User: The target is a bacterial DUF4143 domain-containing protein.

Target sequence: MCHFLSDVEGYKTDLHFLRDVEGREVDFLVTENRRPWFAVEVKAGSKEVSKNLTYFGQRLEIPFRYQVVSEKDVDIRKDTVRIISLDRFLVSLV

Starting nanobody, numbered sequentially along the chain: DVQLQASGGGSVQAGGSLRLSCVASQNISTILLMGWYRQVPGSQRERVALIFGRRIFYAGSVEGRFTISRDNAKNSIYLQMNNLKPEDSAVYYCRALKFRSYWGQGTQVTVSS

This is the structural model for those sequences.
């Protein structure tokens, strides 16, 4: 669980760890002004879409859902999740 | 804005060690991503080690030799570089991501045979 305060900048971006009572986890959710923005789950591979990312994405209405993988040269979309290599993800964050 | 100050570079012989430091102007618990990149002249910056949320990533060429760590009380991250090789010679930059990427001034690491 992680929280941020950035009042001086005019936008409030917060970082959260997601865990429910049944033990489902997603590595983090970023919110902007308390609204879900994007979620990230780190996985080794790209073959299966993270069930937890799909679950929390739907329940919290998270518009951008990233499965970040260590495998190189991956950038694909399966259902509502973008599966993307770490280095490509980092470039997209500018 | 996040201001970053990198230090700890220097010259060492192969097999030696150095510890790089990067001090941030803000509480690092508010920063999504912090890490180290390095660059040799004529090449693009390459990722060396990264703290991203609760995860840590290393480049394959440094795994087992380098260790990134964080000290929230000092708003700092560190890179412990052991068993240095001439190929590790580069300017090392720290990076922080909040709304956008912020980069520190580089610190030169030179490893001689």
């Amino acid at each position: 669980m992680c929280h941020f305060l950035s009042d001086v900048e005019g936008y409030k971006t917060d970082l959260h760890f997601l865990r429910d009572v049944e033990g489902r986890e997603v590595d983090f959710l970023v919110t902007e002004n308390r609204r879900p923005w994007f979620a990230v789950e780190v996985k080794a591979g790209s073959k299966e879409v993270s069930k937890n990312l799909t679950y929390f994405g739907q329940r919290l209405e998270i518009p951008f859902r990233y499965q970040v993988v260590s495998e190189k040269d991956v950038d694909i979309r399966k259902d509502t999740v973008r599966i993307i290599s770490l280095d490509r993800f980092l470039v997209s964050l500018v | 804005d996040v201001q970053l100050q990198a230090s700890g570079g220097g010259s060492v012989q192969a097999g030696g060690s150095l510890r790089l430091s990067c001090v941030a102007s803000q509480n690092i618990s508010t920063i999504l991503l912090m890490g180290w990149y390095r660059q040799v002249p004529g090449s693009q910056r390459e990722r060396v080690a990264l703290i991203f949320g609760r995860r840590i990533f290393y480049a394959g060429s440094v795994e087992g030799r380098f260790t990134i760590s964080r000290d929230n009380a000092k708003n700092s991250i560190y890179l412990q570089m052991n068993n240095l090789k001439p190929e590790d010679s580069a300017v090392y930059y720290c990076r922080a991501l909040k709304f956008r990427s912020y980069w520190g001034q580089g610190t030169q690491v030179t490893v001689s045979s």

Every structure and outcome here is computed, and none is confirmed by experiment.

Is the F57R candidate predicted to bind the target more strongly?

Model: No, it appears comparable, so the starting design remains the running best. In CDR2, Phe57 rests against the target's Val42 and Leu86. Arginine instead meets target Leu15, His16 and Phe17 in a different pose, so the tie doesn't show that it suits the original site.

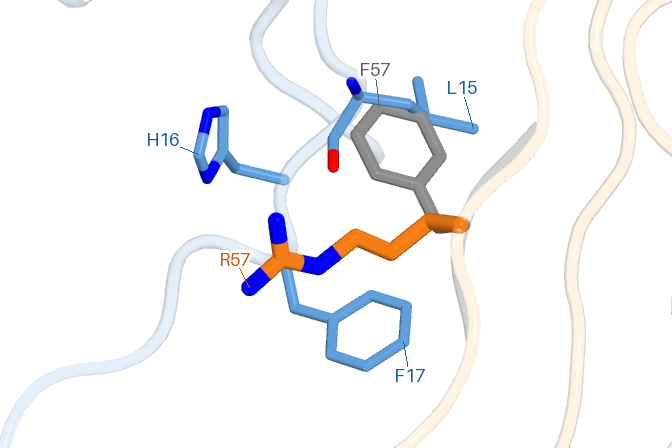
F57R near target Leu15, His16 and Phe17, with the old binder overlaid on the new pose, the old side chain gray, the new one orange and target residues blue. In every panel, a dashed line is a polar contact in that particular model; the text goes by what most predictions agree on, which may be fewer bonds.

User: Classify the predicted effect of L97I on affinity: enhancing, neutral or detrimental?

Model: Neutral, and the change is not kept. Both side chains at this CDR3 position lie against target Leu93, as suits their similar size and hydrophobicity. Binder Ser101 loses its hydrogen bond to the backbone of target Val94, at no evident cost.

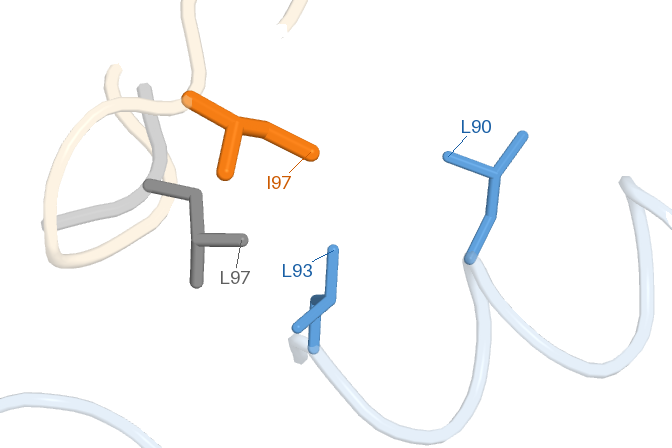
L97I beside target Leu90 and Leu93.

User: Tell me whether R55Y leaves binding better or worse than the running best.

Model: Worse, as modelled. Arg55 in CDR2 forms a salt bridge with target Asp27, touches Val42 and hydrogen-bonds to its backbone. Tyrosine yields no reliable pose, perhaps because its neutral ring cannot replace a flexible, positively charged side chain.

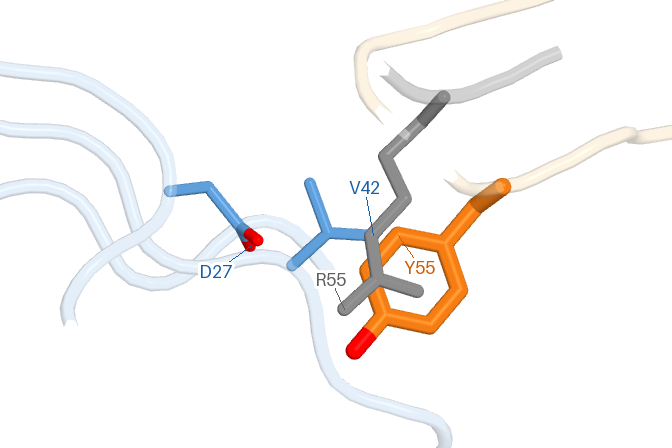
R55Y with target Asp27 and Val42.

User: True or false: I31D makes the nanobody a weaker binder.

Model: True, it is predicted to weaken, and its placement becomes uncertain. Ile31 in CDR1 has no consistent contact with the target, so the contacts don't explain this.

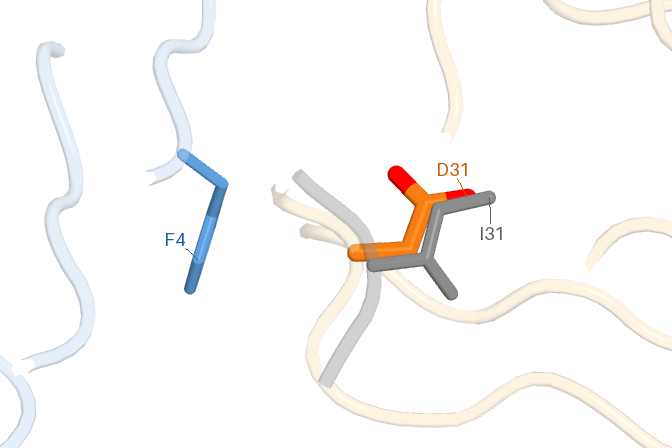
I31D with target Phe4.

User: What consequence does L97R have for binding?

Model: Predicted binding becomes weaker. Binder Leu97 sits against target Leu93, whereas the arginine candidate finds no dependable pose. A charge is probably unwelcome on this hydrophobic surface.

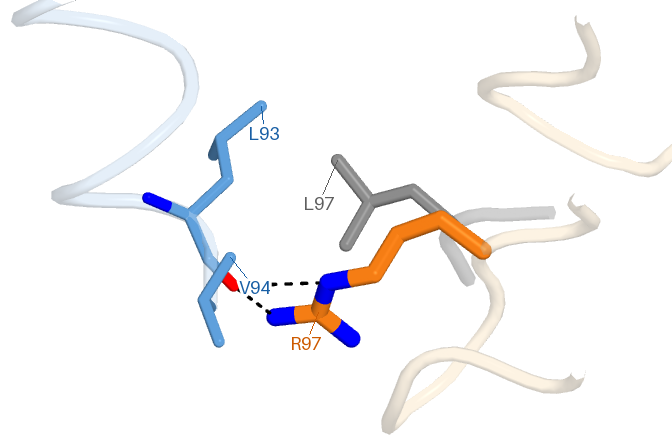
L97R near target Leu93 and Val94.

User: Might L33G make this a weaker binder?

Model: Not weaker but stronger, by prediction, and it becomes the running best. Glycine gives up the contact between CDR1's Leu33 and target Leu90. However, binder Phe52 and Leu97 now reach Leu90, and binder Leu50 reaches target Leu86. Removing the side chain may let its neighbors settle against this helix. The gain comes despite losing the salt bridge from binder Arg55 and the hydrogen bond from binder Ser101.

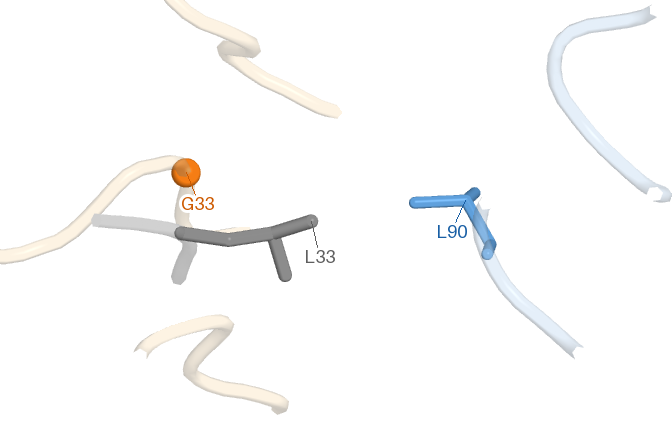
L33G beside target Leu90.

User: Is the S101V candidate predicted to bind more strongly?

Model: No, it appears to bind more weakly. Ser101 in CDR3 only grazes target Leu93 and Val94, and valine merely brushes Leu90. Binder Arg55 even regains its salt bridge with target Asp27, so the contacts offer no clear reason.

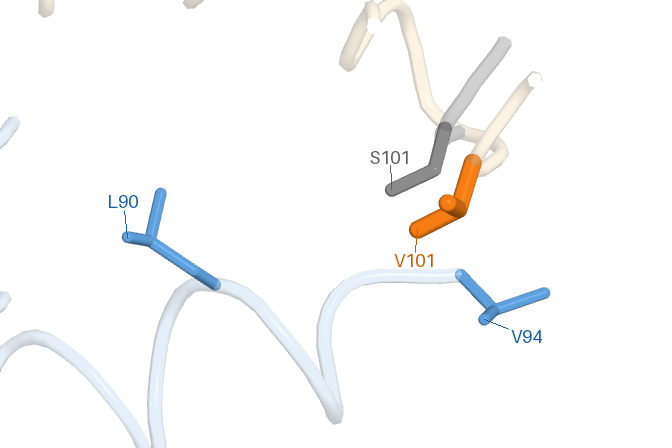
S101V near target Leu90 and Val94.

User: Would you class F57N as enhancing, neutral or detrimental?

Model: Strongly detrimental in the prediction, with no trustworthy pose. Binder Phe57 covers target Val42 and Leu86, which a small, polar asparagine probably cannot do. Arginine, the earlier substitute, held its own only in another pose.

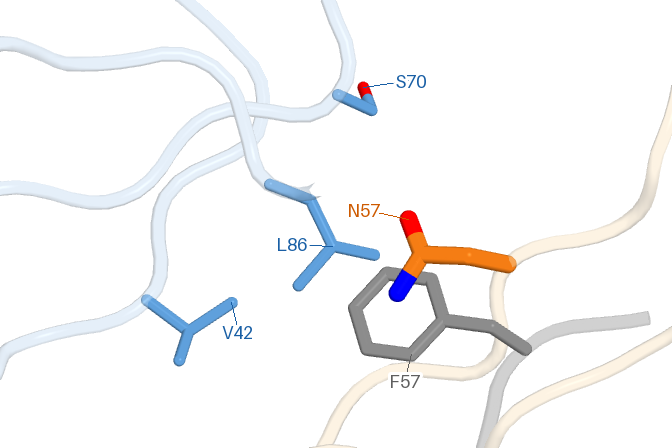
F57N with target Val42, Ser70 and Leu86.

User: Does L50A leave binding better or worse than the running best?

Model: Far worse, as computed. Leu50 in CDR2 leans on target Leu86, and with alanine the complex has no convincing arrangement. A methyl group is likely too short to fill the space against the target's helix.

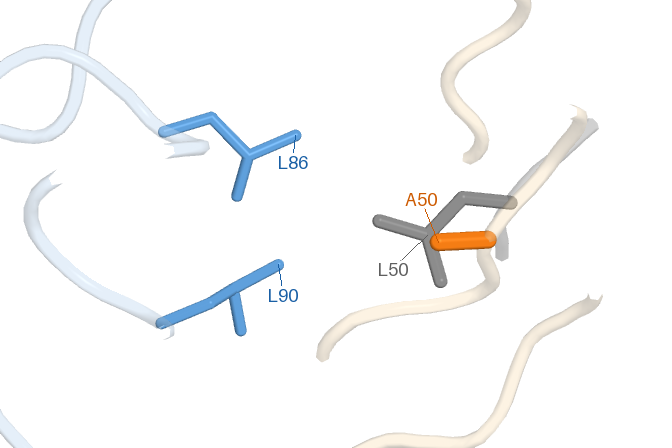
L50A with target Leu86 and Leu90.

User: True or false: L32S weakens binding.

Model: True, according to the prediction. Serine at this CDR1 position still touches target Phe28, as leucine does. Elsewhere, binder Phe57 gains target Ser70, but binder Phe52 loses target Leu90 and binder Leu97 loses target Leu93. A small polar residue seems to support this hydrophobic cluster less well.

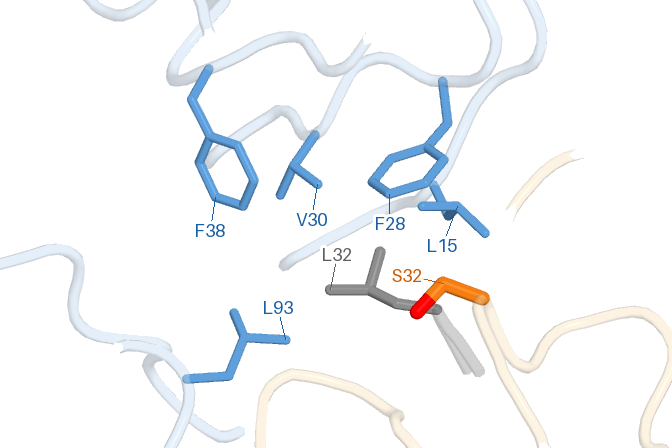
L32S among target Leu15, Phe28, Val30, Phe38 and Leu93.

User: What consequence does L97R have now that the binder carries L33G?

Model: Predicted binding becomes much weaker, again without a reliable pose. Binder Leu97 now contacts both Leu90 and Leu93 of the target, so there may be more to lose. The tolerance of isoleucine earlier, but not arginine, suggests this position needs to be hydrophobic.

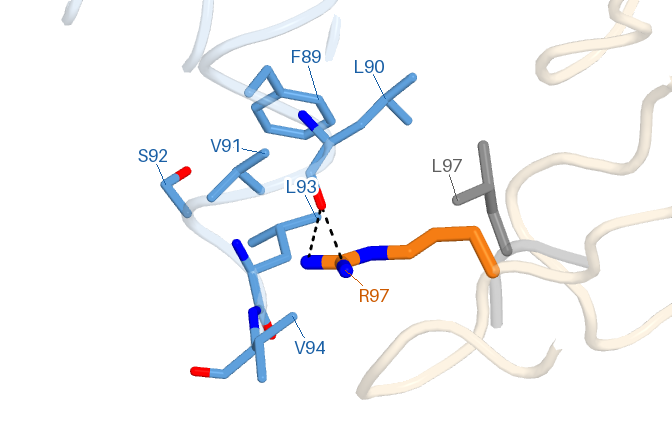
L97R beside the target stretch from Phe89 to Val94.

User: Could you tell me if L32F makes this a weaker binder?

Model: It is expected to be stronger, in fact, and joins L33G in the running best. Binder Leu32 contacts target Phe28, while phenylalanine extends to Leu15, Phe38 and Leu93 as well. The larger ring plausibly fills a hydrophobic hollow, which also fits the result with serine. Binder Arg55 recovers its salt bridge with target Asp27.

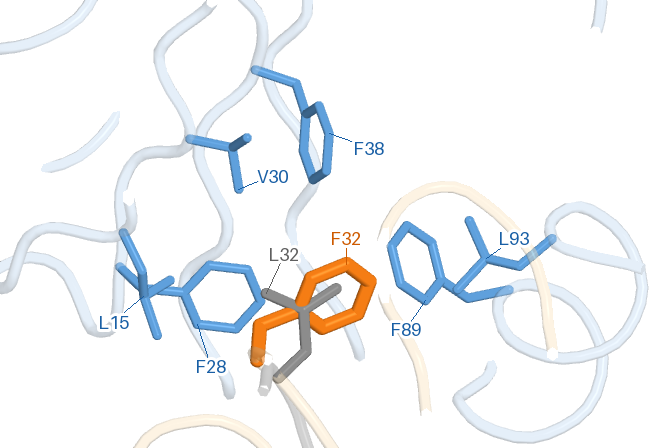
L32F among target Leu15, Phe28, Val30, Phe38, Phe89 and Leu93.

User: Is the G53A candidate predicted to bind more strongly?

Model: No, it appears weaker. Gly53 in CDR2 hardly meets target Phe28, whereas alanine presses against both Asp27 and Phe28. Meanwhile, binder Leu50 loses target Leu90 and binder Phe99 loses target Trp37. The added methyl may nudge the binder out of a close fit.

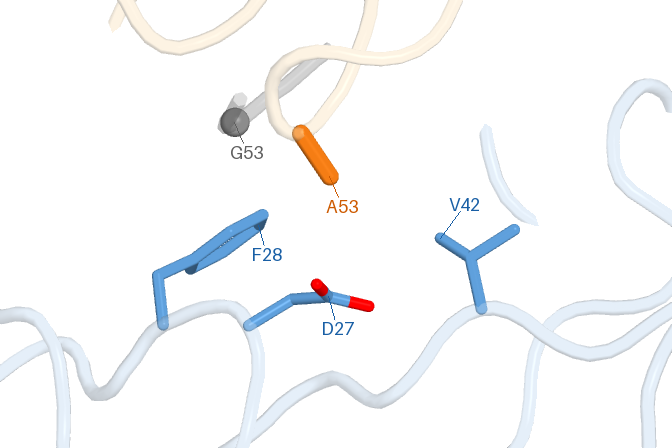
G53A with target Asp27, Phe28 and Val42.

User: Classify R54W: enhancing, neutral or detrimental?

Model: Highly detrimental to predicted affinity. Arg54 in CDR2 lies against target Phe17. Tryptophan keeps that contact, adds Asp27 and hydrogen-bonds to its backbone, so lost contacts aren't the explanation. Giving up a positive charge near an acidic part of the target may be the cost.

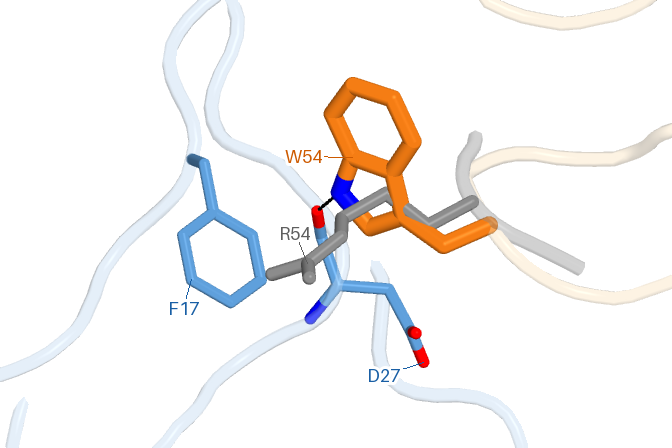
R54W with target Phe17 and Asp27.

User: Tell me whether R55L leaves binding better or worse than the running best.

Model: Much worse, as modelled. Leucine still touches target Val42 but can make neither arginine's hydrogen bond to that backbone nor its salt bridge with Asp27. Binder Phe32 and Phe57 gain contacts, while binder Leu50, Phe52 and Phe99 lose some. Together with the tyrosine result, this suggests arginine's charged, hydrogen-bonding tip matters.

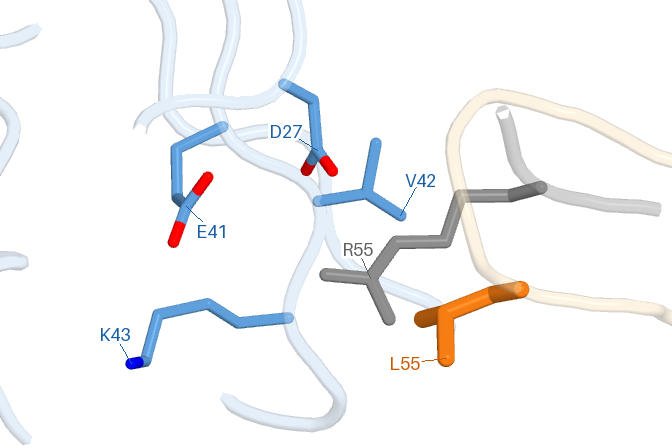
R55L with target Asp27, Glu41, Val42 and Lys43.

User: True or false: F99K makes the nanobody a weaker binder.

Model: False, it is predicted to bind far more strongly and becomes the running best, alongside L32F and L33G. Phe99 in CDR3 rests on target Thr13 and Trp37. Lysine keeps both contacts and adds a hydrogen bond to the backbone of target Tyr11. Its long carbon chain likely substitutes for the ring while its amino group finds a polar partner. Binder Phe52 does slip off target Leu90.

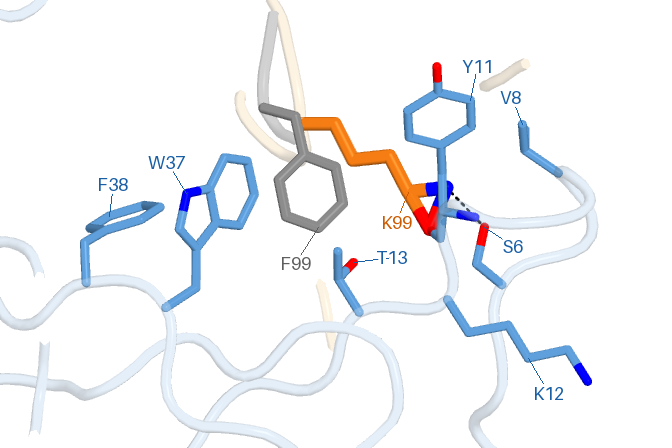
F99K with target Val8, Tyr11, Thr13 and Trp37.

User: What consequence does S101Y have for binding?

Model: Computed binding becomes weaker. Binder Ser101 only skims target Leu93 and Val94, while tyrosine lies against Leu90, Val91 and Leu93 and hydrogen-bonds to their backbone. These richer contacts don't account for the decline, though valine also fares worse than serine here.

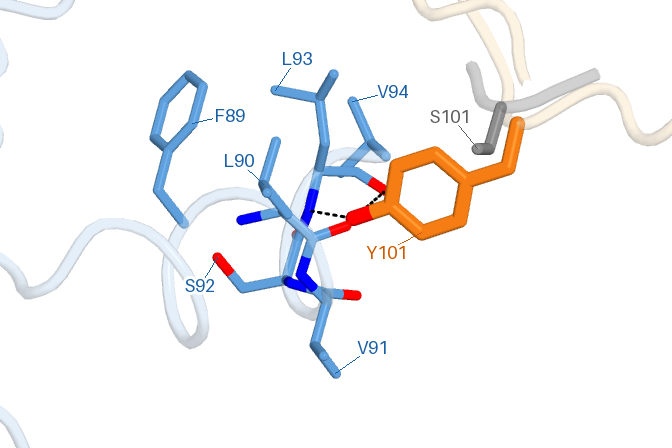
S101Y beside the target stretch from Phe89 to Val94.

User: I wonder whether R95D makes this a weaker binder.

Model: Yes, a far weaker one in the prediction. Arg95 in CDR3 contacts target Leu90 and hydrogen-bonds to its backbone. Aspartate makes no lasting contact, probably because it is short and cannot donate that bond. Binder Phe52 regains Leu90, but binder Phe32, Leu50 and Leu97 lose target Phe89, Leu90 and Leu93, respectively.

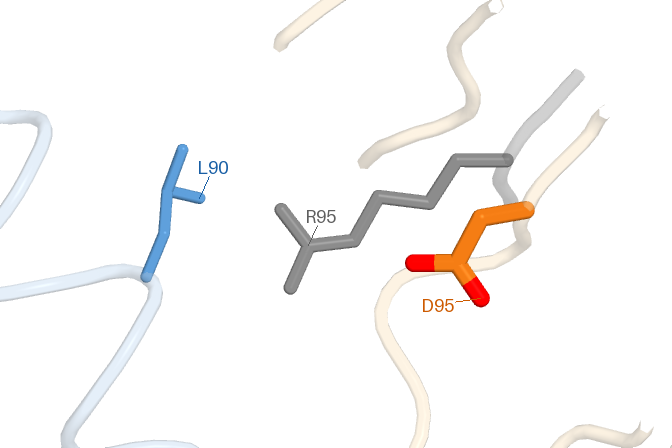
R95D beside target Leu90.

User: Which design is best overall, and what does this target want from a binder?

Model: The best is L32F+L33G+F99K, predicted to bind far better than the starting design, with a confidently modelled interface.

Its sequence: DVQLQASGGGSVQAGGSLRLSCVASQNISTIFGMGWYRQVPGSQRERVALIFGRRIFYAGSVEGRFTISRDNAKNSIYLQMNNLKPEDSAVYYCRALKKRSYWGQGTQVTVSS

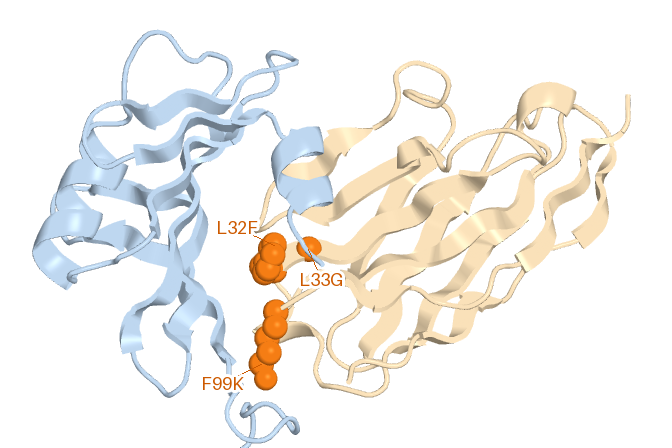
The final complex, with the target pale blue, the binder pale orange and side chains that differ from the start as orange spheres.

The predictions favor a hydrophobic center. Binder Phe32 fits among target Leu15, Phe28, Val30, Phe38, Phe89 and Leu93. Binder Leu50, Phe57 and Leu97 cover the target's Leu86, Leu90 and Leu93. Binder Phe52, which no candidate changes, spans target Phe28, Val40, Val42, Val68, Leu86 and Phe89.

Around that center, they favor long, positively charged side chains with polar partners. Binder Arg54 and Arg55 pair with target Glu25 and Asp27, as does the untested framework Arg47 with target Asp87. Binder Arg55, Arg95 and Lys99 hydrogen-bond to the target backbone at Val42, Leu90 and Tyr11, respectively.

They also favor keeping the binder small at Gly33, Gly53 and Ser101. The changes to avoid are shrinking binder positions 32, 50 or 57, putting arginine at 97 or aspartate at 31, and removing the arginines at 54, 55 or 95. Extra contacts alone are a poor guide, since G53A, R54W and S101Y all add some yet lower predicted binding.